The target was a carrier domain-containing protein from Streptomycetaceae.

Target sequence: MTPRRRATPEESMHSSRIRTHAQAVWAKVLSTDVDDTTDFFESGGHSFAAMRITVLLDEALQTRTETQLLFDYPLFADYVAALTTSLDAPSLDPADRPQQ

Starting antibody Fv, with heavy (H:) and light (L:) chains each numbered sequentially: VH: QVQLQQSDAELVKPGASVKISCKASGYTFTLLNIHWVKQKPEQGLEWIGYILPRNGKTKYNEKFKGKATLTADKSSSTAYMQLNSLTSEDSAVYFCKMRMVGYWGQGTTLTVSS VL: DIVMTQSQKFMSTSLGNRVSVTCKASQNIFNAVAWFQQKPGQSPKTLIYSASKRLSGVPDRFTGSGSGTDFTLTINNVQSEDLAEYFCQQYSNGVPTFGGGTKLEIK

Folding the sequences together gives this model.
């Protein structure tokens, strides 16, 4: 059995912190409870709401992210996973990144 | 470089089914939605739906529910669209596309003719 | 559905000129607009997203502008390779819809 690299305690707290902030911001902007099955568009999300979420979350996490991420991952669980990956990987030139 | 290579043109009879493939390379297949778009010269472009290969989740344009079925095979980095109960109205060029606004495949021409 | 209207189906211009292709949304979509170029017999190529952001590799003579309901793709210093059809697309509500297209000719 090939051992799977397990998350360190610091990595687990980092991901949990990102999810906690994302959940609060989505819930505030969409005016609804948010869990792993919440879809941004089905919850009344639209382009202005996506920008509001991104701005508030960038402030909370002290980072800069692209609003396009939310359009590519409208399911909350997928968005959190993509956001976590984006924040853990430094910017690369456009040829190396899966983005628009 | 990102590439989406689609399967060859199809000529089929009404009532048949067809499965169009879209093989991805140059990026991590499981990370990004694959969208499908129908183009007819007089009717323009219509979005069919998307699939996220990571978990197989799909979303469909209501117009295409029951007509189109989207699947993905992670092991081959290939997305598929099956079209059922074909009629002449299904004759079009079908594109796969990476992300909501991203790279396009070369297109697959479907001709439904008796 | 959000309707995207490109009122000009055909446009003619000359090499080196500036041309503007317009697109109107049936409701406020903020900036969730993309522009595509499609040359005859080819697949579309994404030029602009978020109303004004160029995709990597797109020449800077292509610029996008607008917000709300009225959007413009401007092509400065038109080149012979710009002969194509141009489409707008909205993606504000997760159900993308496309404009009818504008065919650009160079006389």
């Amino acid at each position: 059995m090939t051992p799977r690299r397990r998350a360190t305690p610091e990595e687990s707290m980092h991901s949990s912190r990102i999810r906690t902030h994302a959940q609060a911001v989505w819930a505030k902007v969409l005016s609804t409870d948010v869990d792993d099955t919440t879809d941004f568009f089905e919850s009344g999300g639209h382009s202005f709401a996506a920008m509001r979420i991104t701005v508030l979350l960038d402030e909370a996490l002290q980072t800069r992210t692209e609003t396009q991420l939310l359009f590519d991952y409208p399911l909350f669980a997928d968005y959190v996973a993509a956001l976590t990956t984006s924040l853990d990987a430094p910017s690369l030139d456009p040829a190396d990144r899966p983005q628009q | 470089q990102v590439q989406l290579q689609q399967s060859d043109a199809e000529l089929v009879k009404p009532g048949a089914s067809v499965k169009i493939s879209c093989k991805a390379s140059g990026y991590t297949f499981t990370l990004l939605n694959i969208h499908w778009v129908k183009q007819k010269p007089e009717q323009g472009l219509e979005w069919i739906g998307y699939i996220l290969p990571r978990n197989g989740k799909t979303k469909y344009n209501e117009k295409f529910k029951g007509k189109a079925t989207l699947t993905a095979d992670k092991s081959s980095s290939t997305a598929y669209m099956q079209l059922n109960s074909l009629t002449s109205e299904d004759s079009a060029v079908y594109f796969c596309k990476m992300r909501m606004v991203g790279y396009w495949g070369q297109g697959t021409t479907l001709t439904v003719s008796s | 559905d959000i309707v995207m209207t490109q009122s000009q189906k055909f446009m003619s211009t000359s090499l080196g000129n500036r041309v503007s292709v317009t697109c109107k949304a049936s409701q406020n979509i903020f900036n969730a607009v993309a522009w595509f170029q499609q040359k005859p017999g080819q697949s579309p190529k994404t030029l602009i997203y978020s109303a004004s952001k160029r995709l990597s590799g797109v020449p800077d003579r292509f610029t996008g502008s607008g917000s709300g309901t009225d959007f413009t793709l401007t092509i400065n210093n038109v080149q012979s390779e710009d002969l194509a059809e141009y489409f707008c697309q909205q993606y504000s509500n997760g159900v993308p819809t496309f404009g009818g297209g504008t065919k650009l000719e160079i006389k």

Binding was never measured, and every structure and outcome here came from computational prediction.

The complex with L:serine 92 to aspartate was predicted to be tighter than with the starting design. Both residues, in CDR-L3, hydrogen bonded to the target's Ser47, including its backbone, though aspartate lacked serine's backbone-to-backbone bond. These contacts did not explain the gain. The variant became the baseline.

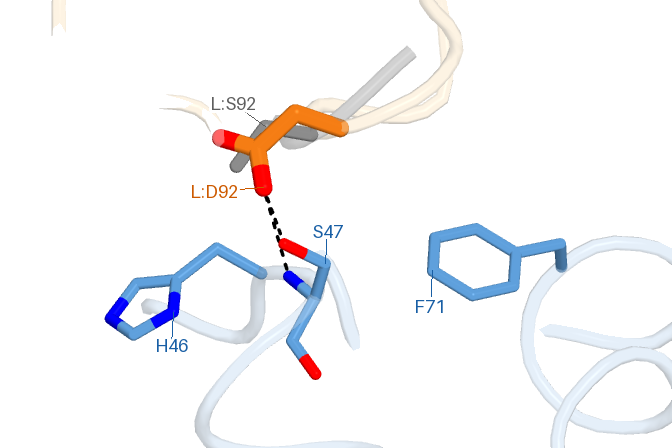
L:serine 92 to aspartate beside His46, Ser47 and Phe71, with the old side chain gray, the new one orange and target residues blue. Dashes in these pictures mark polar contacts in a single prediction; the text goes by what most predictions agree on, which may be fewer bonds.

When L:glycine 94 to phenylalanine was modeled, the complex was strongly destabilized. This CDR-L3 glycine had only grazed the target's Phe41, and with phenylalanine no reliable pose emerged. The loop may have lacked room for a ring or needed glycine's backbone freedom.

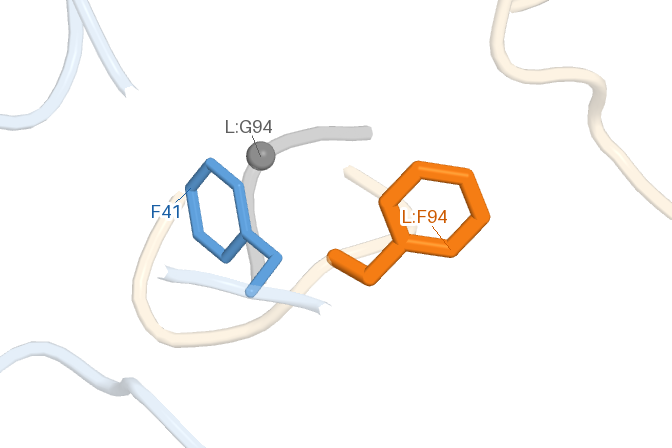
L:glycine 94 to phenylalanine, with target Phe41.

H:methionine 100 to tyrosine sharply weakened predicted affinity. In CDR-H3, methionine had rested against the target's Phe71 while its backbone hydrogen bonded to Asp72. Tyrosine kept the Phe71 contact, but the binder moved and the bond disappeared. A stiff ring probably fitted less easily than a flexible chain.

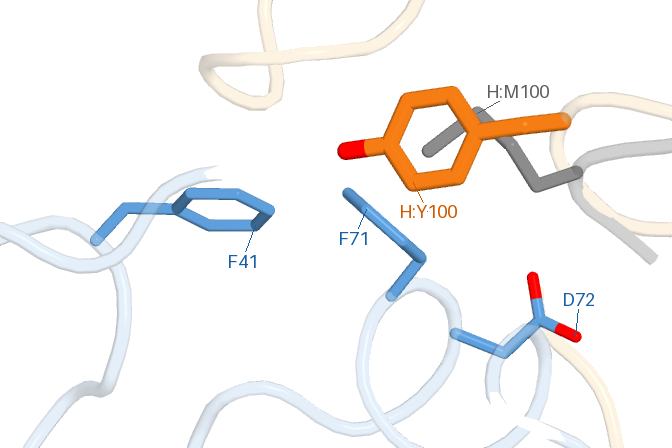
H:methionine 100 to tyrosine, with target Phe41, Phe71 and Asp72.

The L:alanine 32 to valine variant was a weaker predicted binder than the baseline. Alanine, in CDR-L1, had just brushed the target's Ser47, whereas valine pressed against Ser47 and Phe71. The binder shifted, gaining contacts with Phe41 and Phe48 but losing heavy-chain hydrogen bonds to Tyr73 and Asp78. Extra bulk here seemed to cost more elsewhere than it earned.

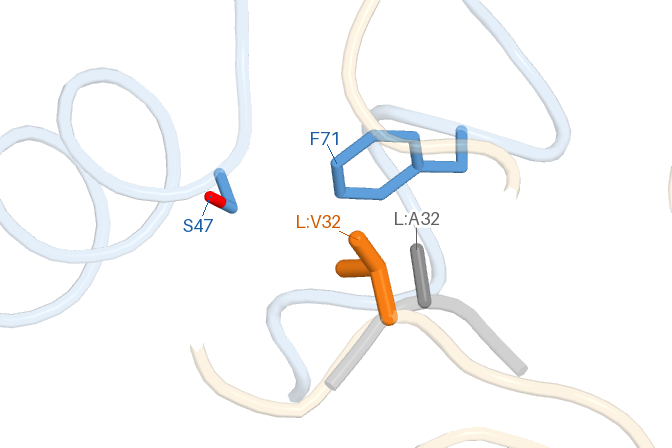
L:alanine 32 to valine, with target Ser47 and Phe71.

With H:phenylalanine 29 to serine, computed affinity was higher than the baseline's. Neither residue made lasting contact with the target, but the pose changed. H:Tyr50 gained a hydrogen bond to Asp39 and packing against Phe41, and H:Leu52 moved from Asp78 to Pro74, while hydrogen bonds from H:Leu31 to Tyr73 and H:Asn55 to Asp78 were lost. Removing a ring that usually supports CDR-H1 may have let the neighboring loops resettle. H:Ser29 joined L:Asp92 in the baseline.

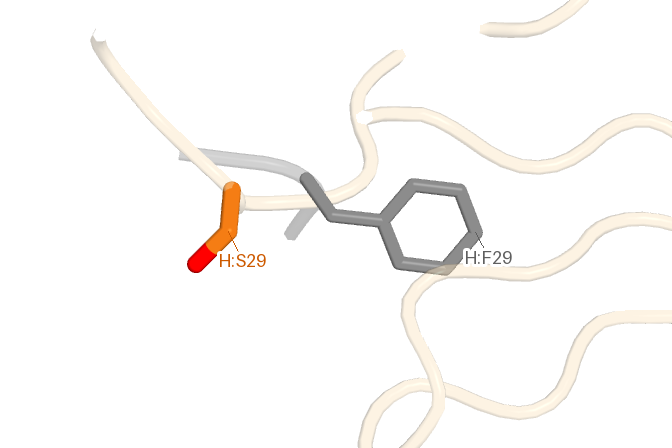
H:phenylalanine 29 to serine, with the old binder overlaid on the new pose and no target residue near enough to draw.

The complex bearing H:arginine 54 to isoleucine was predicted to be looser. This CDR-H2 arginine had lain against the target's Leu75 and Ala77 and formed a salt bridge with Asp78. Isoleucine, shorter and uncharged, held no stable contact. The binder shifted and H:Tyr50 lost its grip, and a restored bond from H:Asn55 to Asp78 apparently could not compensate.

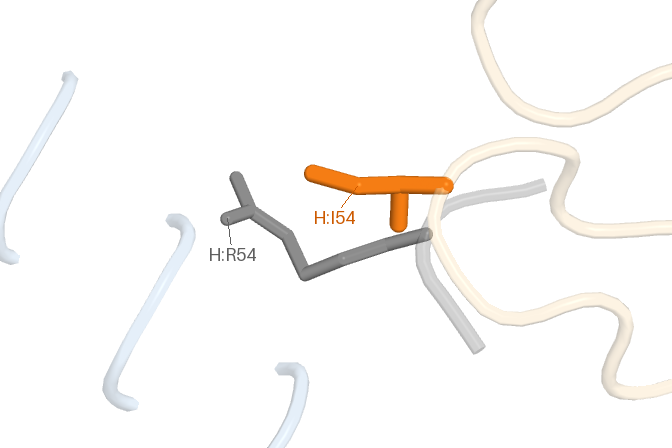
H:arginine 54 to isoleucine, with the old binder overlaid on the new pose and no target residue within drawing range.

Modeling H:valine 101 to proline destabilized the complex severely. The valine backbone in CDR-H3 had hydrogen bonded to the target's Asp72, whereas proline only skimmed Gln68. Proline has no amide hydrogen to donate and constrains the loop, which probably explained the loss. In the altered pose, H:Asn33 also lost its bond to the Asp72 backbone.

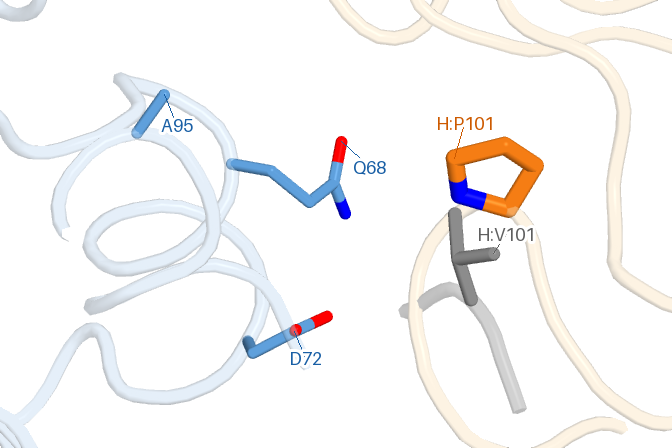
H:valine 101 to proline, with target Gln68, Asp72 and Ala95.

L:serine 56 to valine left predicted affinity essentially as it was. The CDR-L2 serine had hydrogen bonded to the target's Asp96, and valine made no lasting contact, suggesting that this bond contributed little. The baseline kept serine.

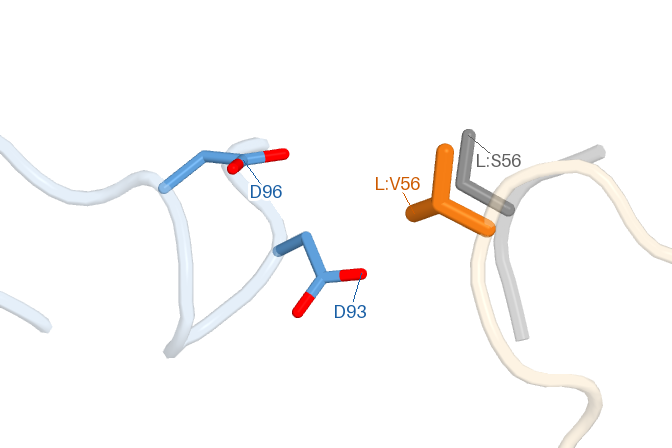
L:serine 56 to valine, with target Asp93 and Asp96.

The H:arginine 99 to serine variant was a much weaker binder in the model. Arginine had reached from CDR-H3 to lie against the target's Asp72 and Tyr73 and hydrogen bond to the Pro94 backbone. Serine instead met Leu75 and bonded to Asp78, in a displaced pose lacking the backbone bonds from H:Val101 to Asp72 and L:Ile29 to Ser47. A long, positive side chain beside acidic Asp72 likely helped position both chains.

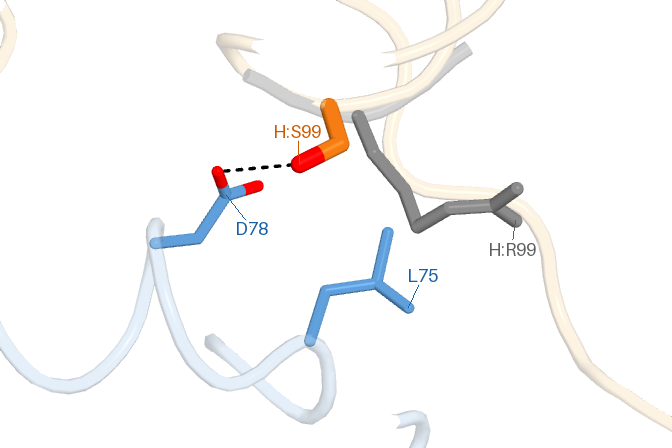
H:arginine 99 to serine, with target Leu75 and Asp78 and the old binder overlaid on the new pose.

For L:tyrosine 91 to alanine, predicted affinity was far lower than the baseline's. This CDR-L3 tyrosine had hydrogen bonded to the target's Gln68 and packed against Gln68 and Phe71. Alanine made only glancing contact with Phe41 and Phe71, and H:Tyr50 and H:Leu52 lost contacts too. A methyl group presumably could replace neither the ring nor its hydroxyl.

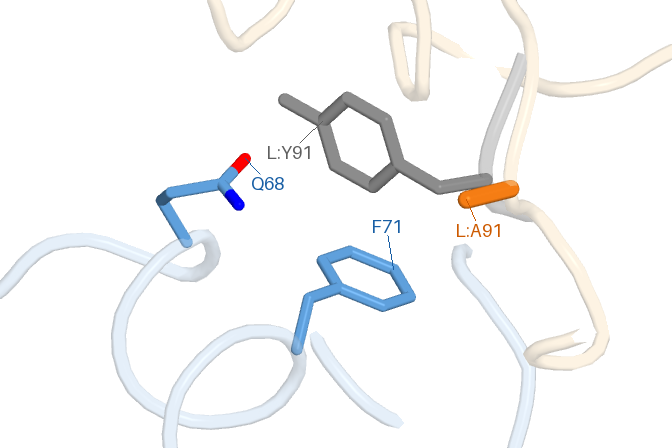
L:tyrosine 91 to alanine, with target Gln68 and Phe71.

The complex with L:leucine 55 to tyrosine was predicted to be about as tight as the baseline's. Both side chains rested on the target's Ala95 from CDR-L2, so the larger ring seemed to add nothing useful. Leucine stayed.

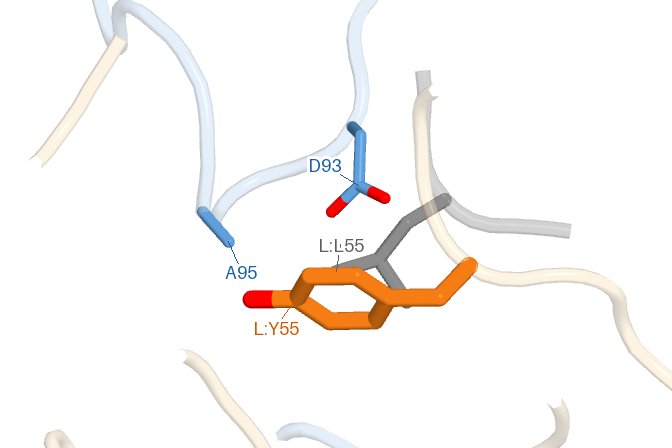
L:leucine 55 to tyrosine, with target Asp93 and Ala95.

When the reversion L:aspartate 92 to serine was modeled, stability was largely unaffected. Both residues made the same hydrogen bonds to the target's Ser47. Elsewhere, H:Leu31 gained packing while CDR-H2 lost some. Aspartate was retained, although its earlier advantage was not evident in this background.

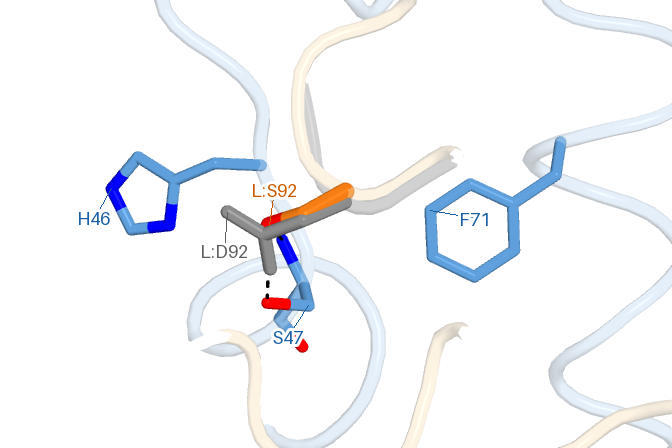
L:aspartate 92 to serine, with target His46, Ser47 and Phe71.

H:asparagine 33 to glutamate greatly weakened predicted affinity. The CDR-H1 asparagine had hydrogen bonded to the backbone of the target's Asp72, and the variant gave no trustworthy pose. Glutamate is longer, cannot normally donate a hydrogen bond, and would bring negative charge toward an acidic patch, any of which could have been responsible.

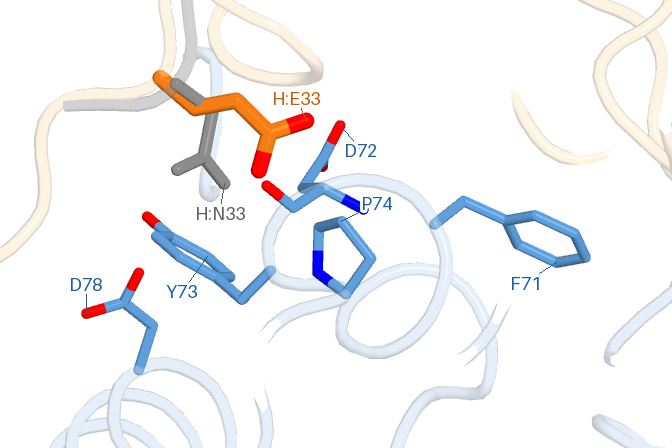
H:asparagine 33 to glutamate, overlaid on the earlier design's pose, with target Phe71, Asp72, Tyr73, Pro74 and Asp78.

The L:phenylalanine 30 to leucine variant was a stronger predicted binder than the baseline. Both CDR-L1 residues nestled against the target's Ser47, Phe48 and Met51. New contacts appeared between L:Asn28 and Phe48, H:Lys57 and Leu75, and H:Val2 and Gln99. Leucine perhaps covered the same greasy patch while letting the binder sit closer. It was carried forward.

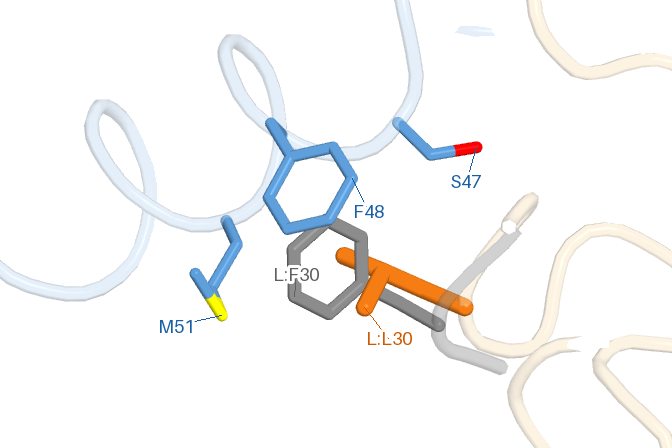
L:phenylalanine 30 to leucine, with target Ser47, Phe48 and Met51.

With L:glycine 94 to serine, computed affinity was lower. Glycine's faint contact with the target's Phe41 vanished, as did that of H:Val2 with Gln99. Since phenylalanine had also fared poorly here, the loop may have needed a backbone shape or close fit that only glycine allowed.

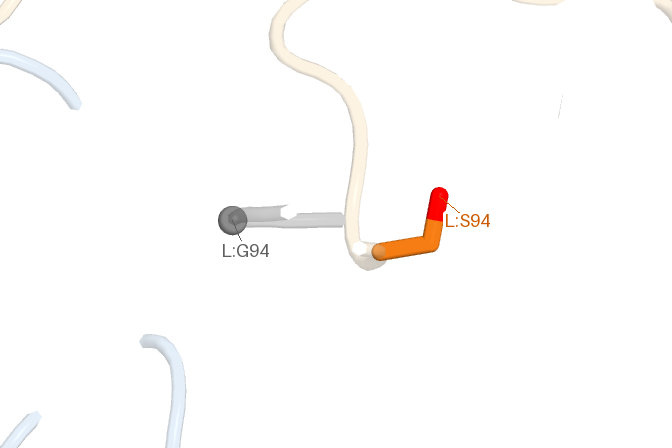
L:glycine 94 to serine, with the old binder overlaid on the new pose and no target residue close enough to show.

The complex bearing L:aspartate 92 to serine, now alongside L:Leu30, was predicted to be much like the baseline's. The hydrogen bonds to the target's Ser47 persisted, although H:Val2 left Gln99. Bonding to Ser47 seemed to matter more than charge, and aspartate remained.

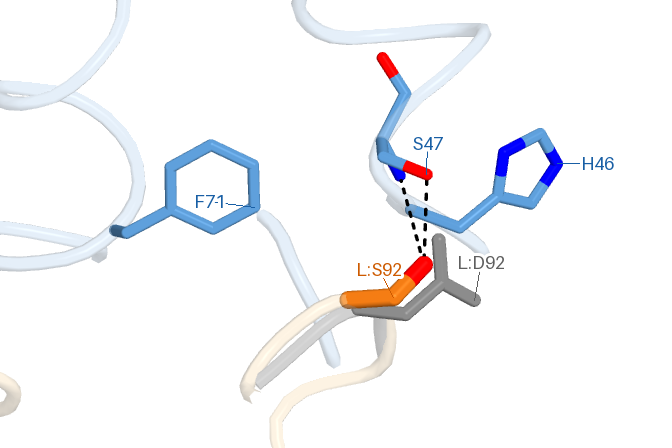
L:aspartate 92 to serine in the L:Leu30 background, with target His46, Ser47 and Phe71.

The best design combined L:Asp92, H:Ser29 and L:Leu30, and was predicted to bind far better than the start, with a confidently modeled interface.

Its sequence was: VH: QVQLQQSDAELVKPGASVKISCKASGYTSTLLNIHWVKQKPEQGLEWIGYILPRNGKTKYNEKFKGKATLTADKSSSTAYMQLNSLTSEDSAVYFCKMRMVGYWGQGTTLTVSS VL: DIVMTQSQKFMSTSLGNRVSVTCKASQNILNAVAWFQQKPGQSPKTLIYSASKRLSGVPDRFTGSGSGTDFTLTINNVQSEDLAEYFCQQYDNGVPTFGGGTKLEIK

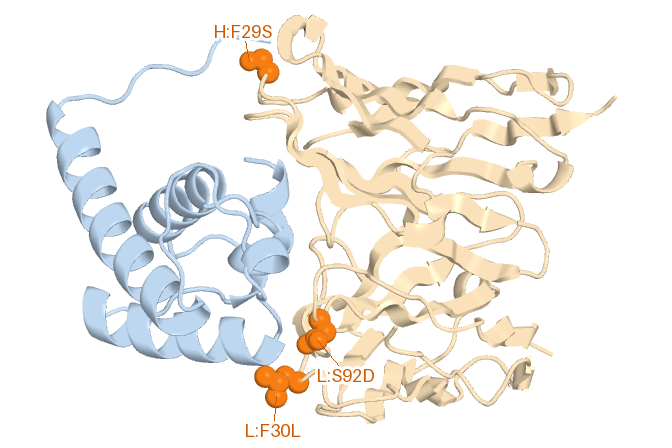
The whole final complex, with the target pale blue, the binder pale orange and side chains that differ from the start as orange spheres.

Overall, the predictions favored a binder anchored on the target's Gln68, Phe71 and Asp72. That meant an aromatic hydrogen-bonding residue at L:Tyr91, a neutral donor at H:Asn33, a long basic side chain at H:Arg99, and backbone bonds to Asp72 from flexible H:Met100 and from H:Val101. On one flank, they favored a positive charge at H:Arg54 for Asp78 and a small H:Ser29, which accompanied H:Tyr50 reaching Asp39 and Phe41. On the other, they preferred L:Leu30 to phenylalanine against Phe48 and Met51, with either aspartate or serine at L:92 bonding to Ser47.

The substitutions tried at L:55 and L:56, facing the target's Ala95 and Asp96, mattered little. The predictions argued against removing either arginine or the L:Tyr91 ring, adding bulk at L:Ala32, L:Gly94 or H:Met100, and placing proline at H:101 or glutamate at H:33.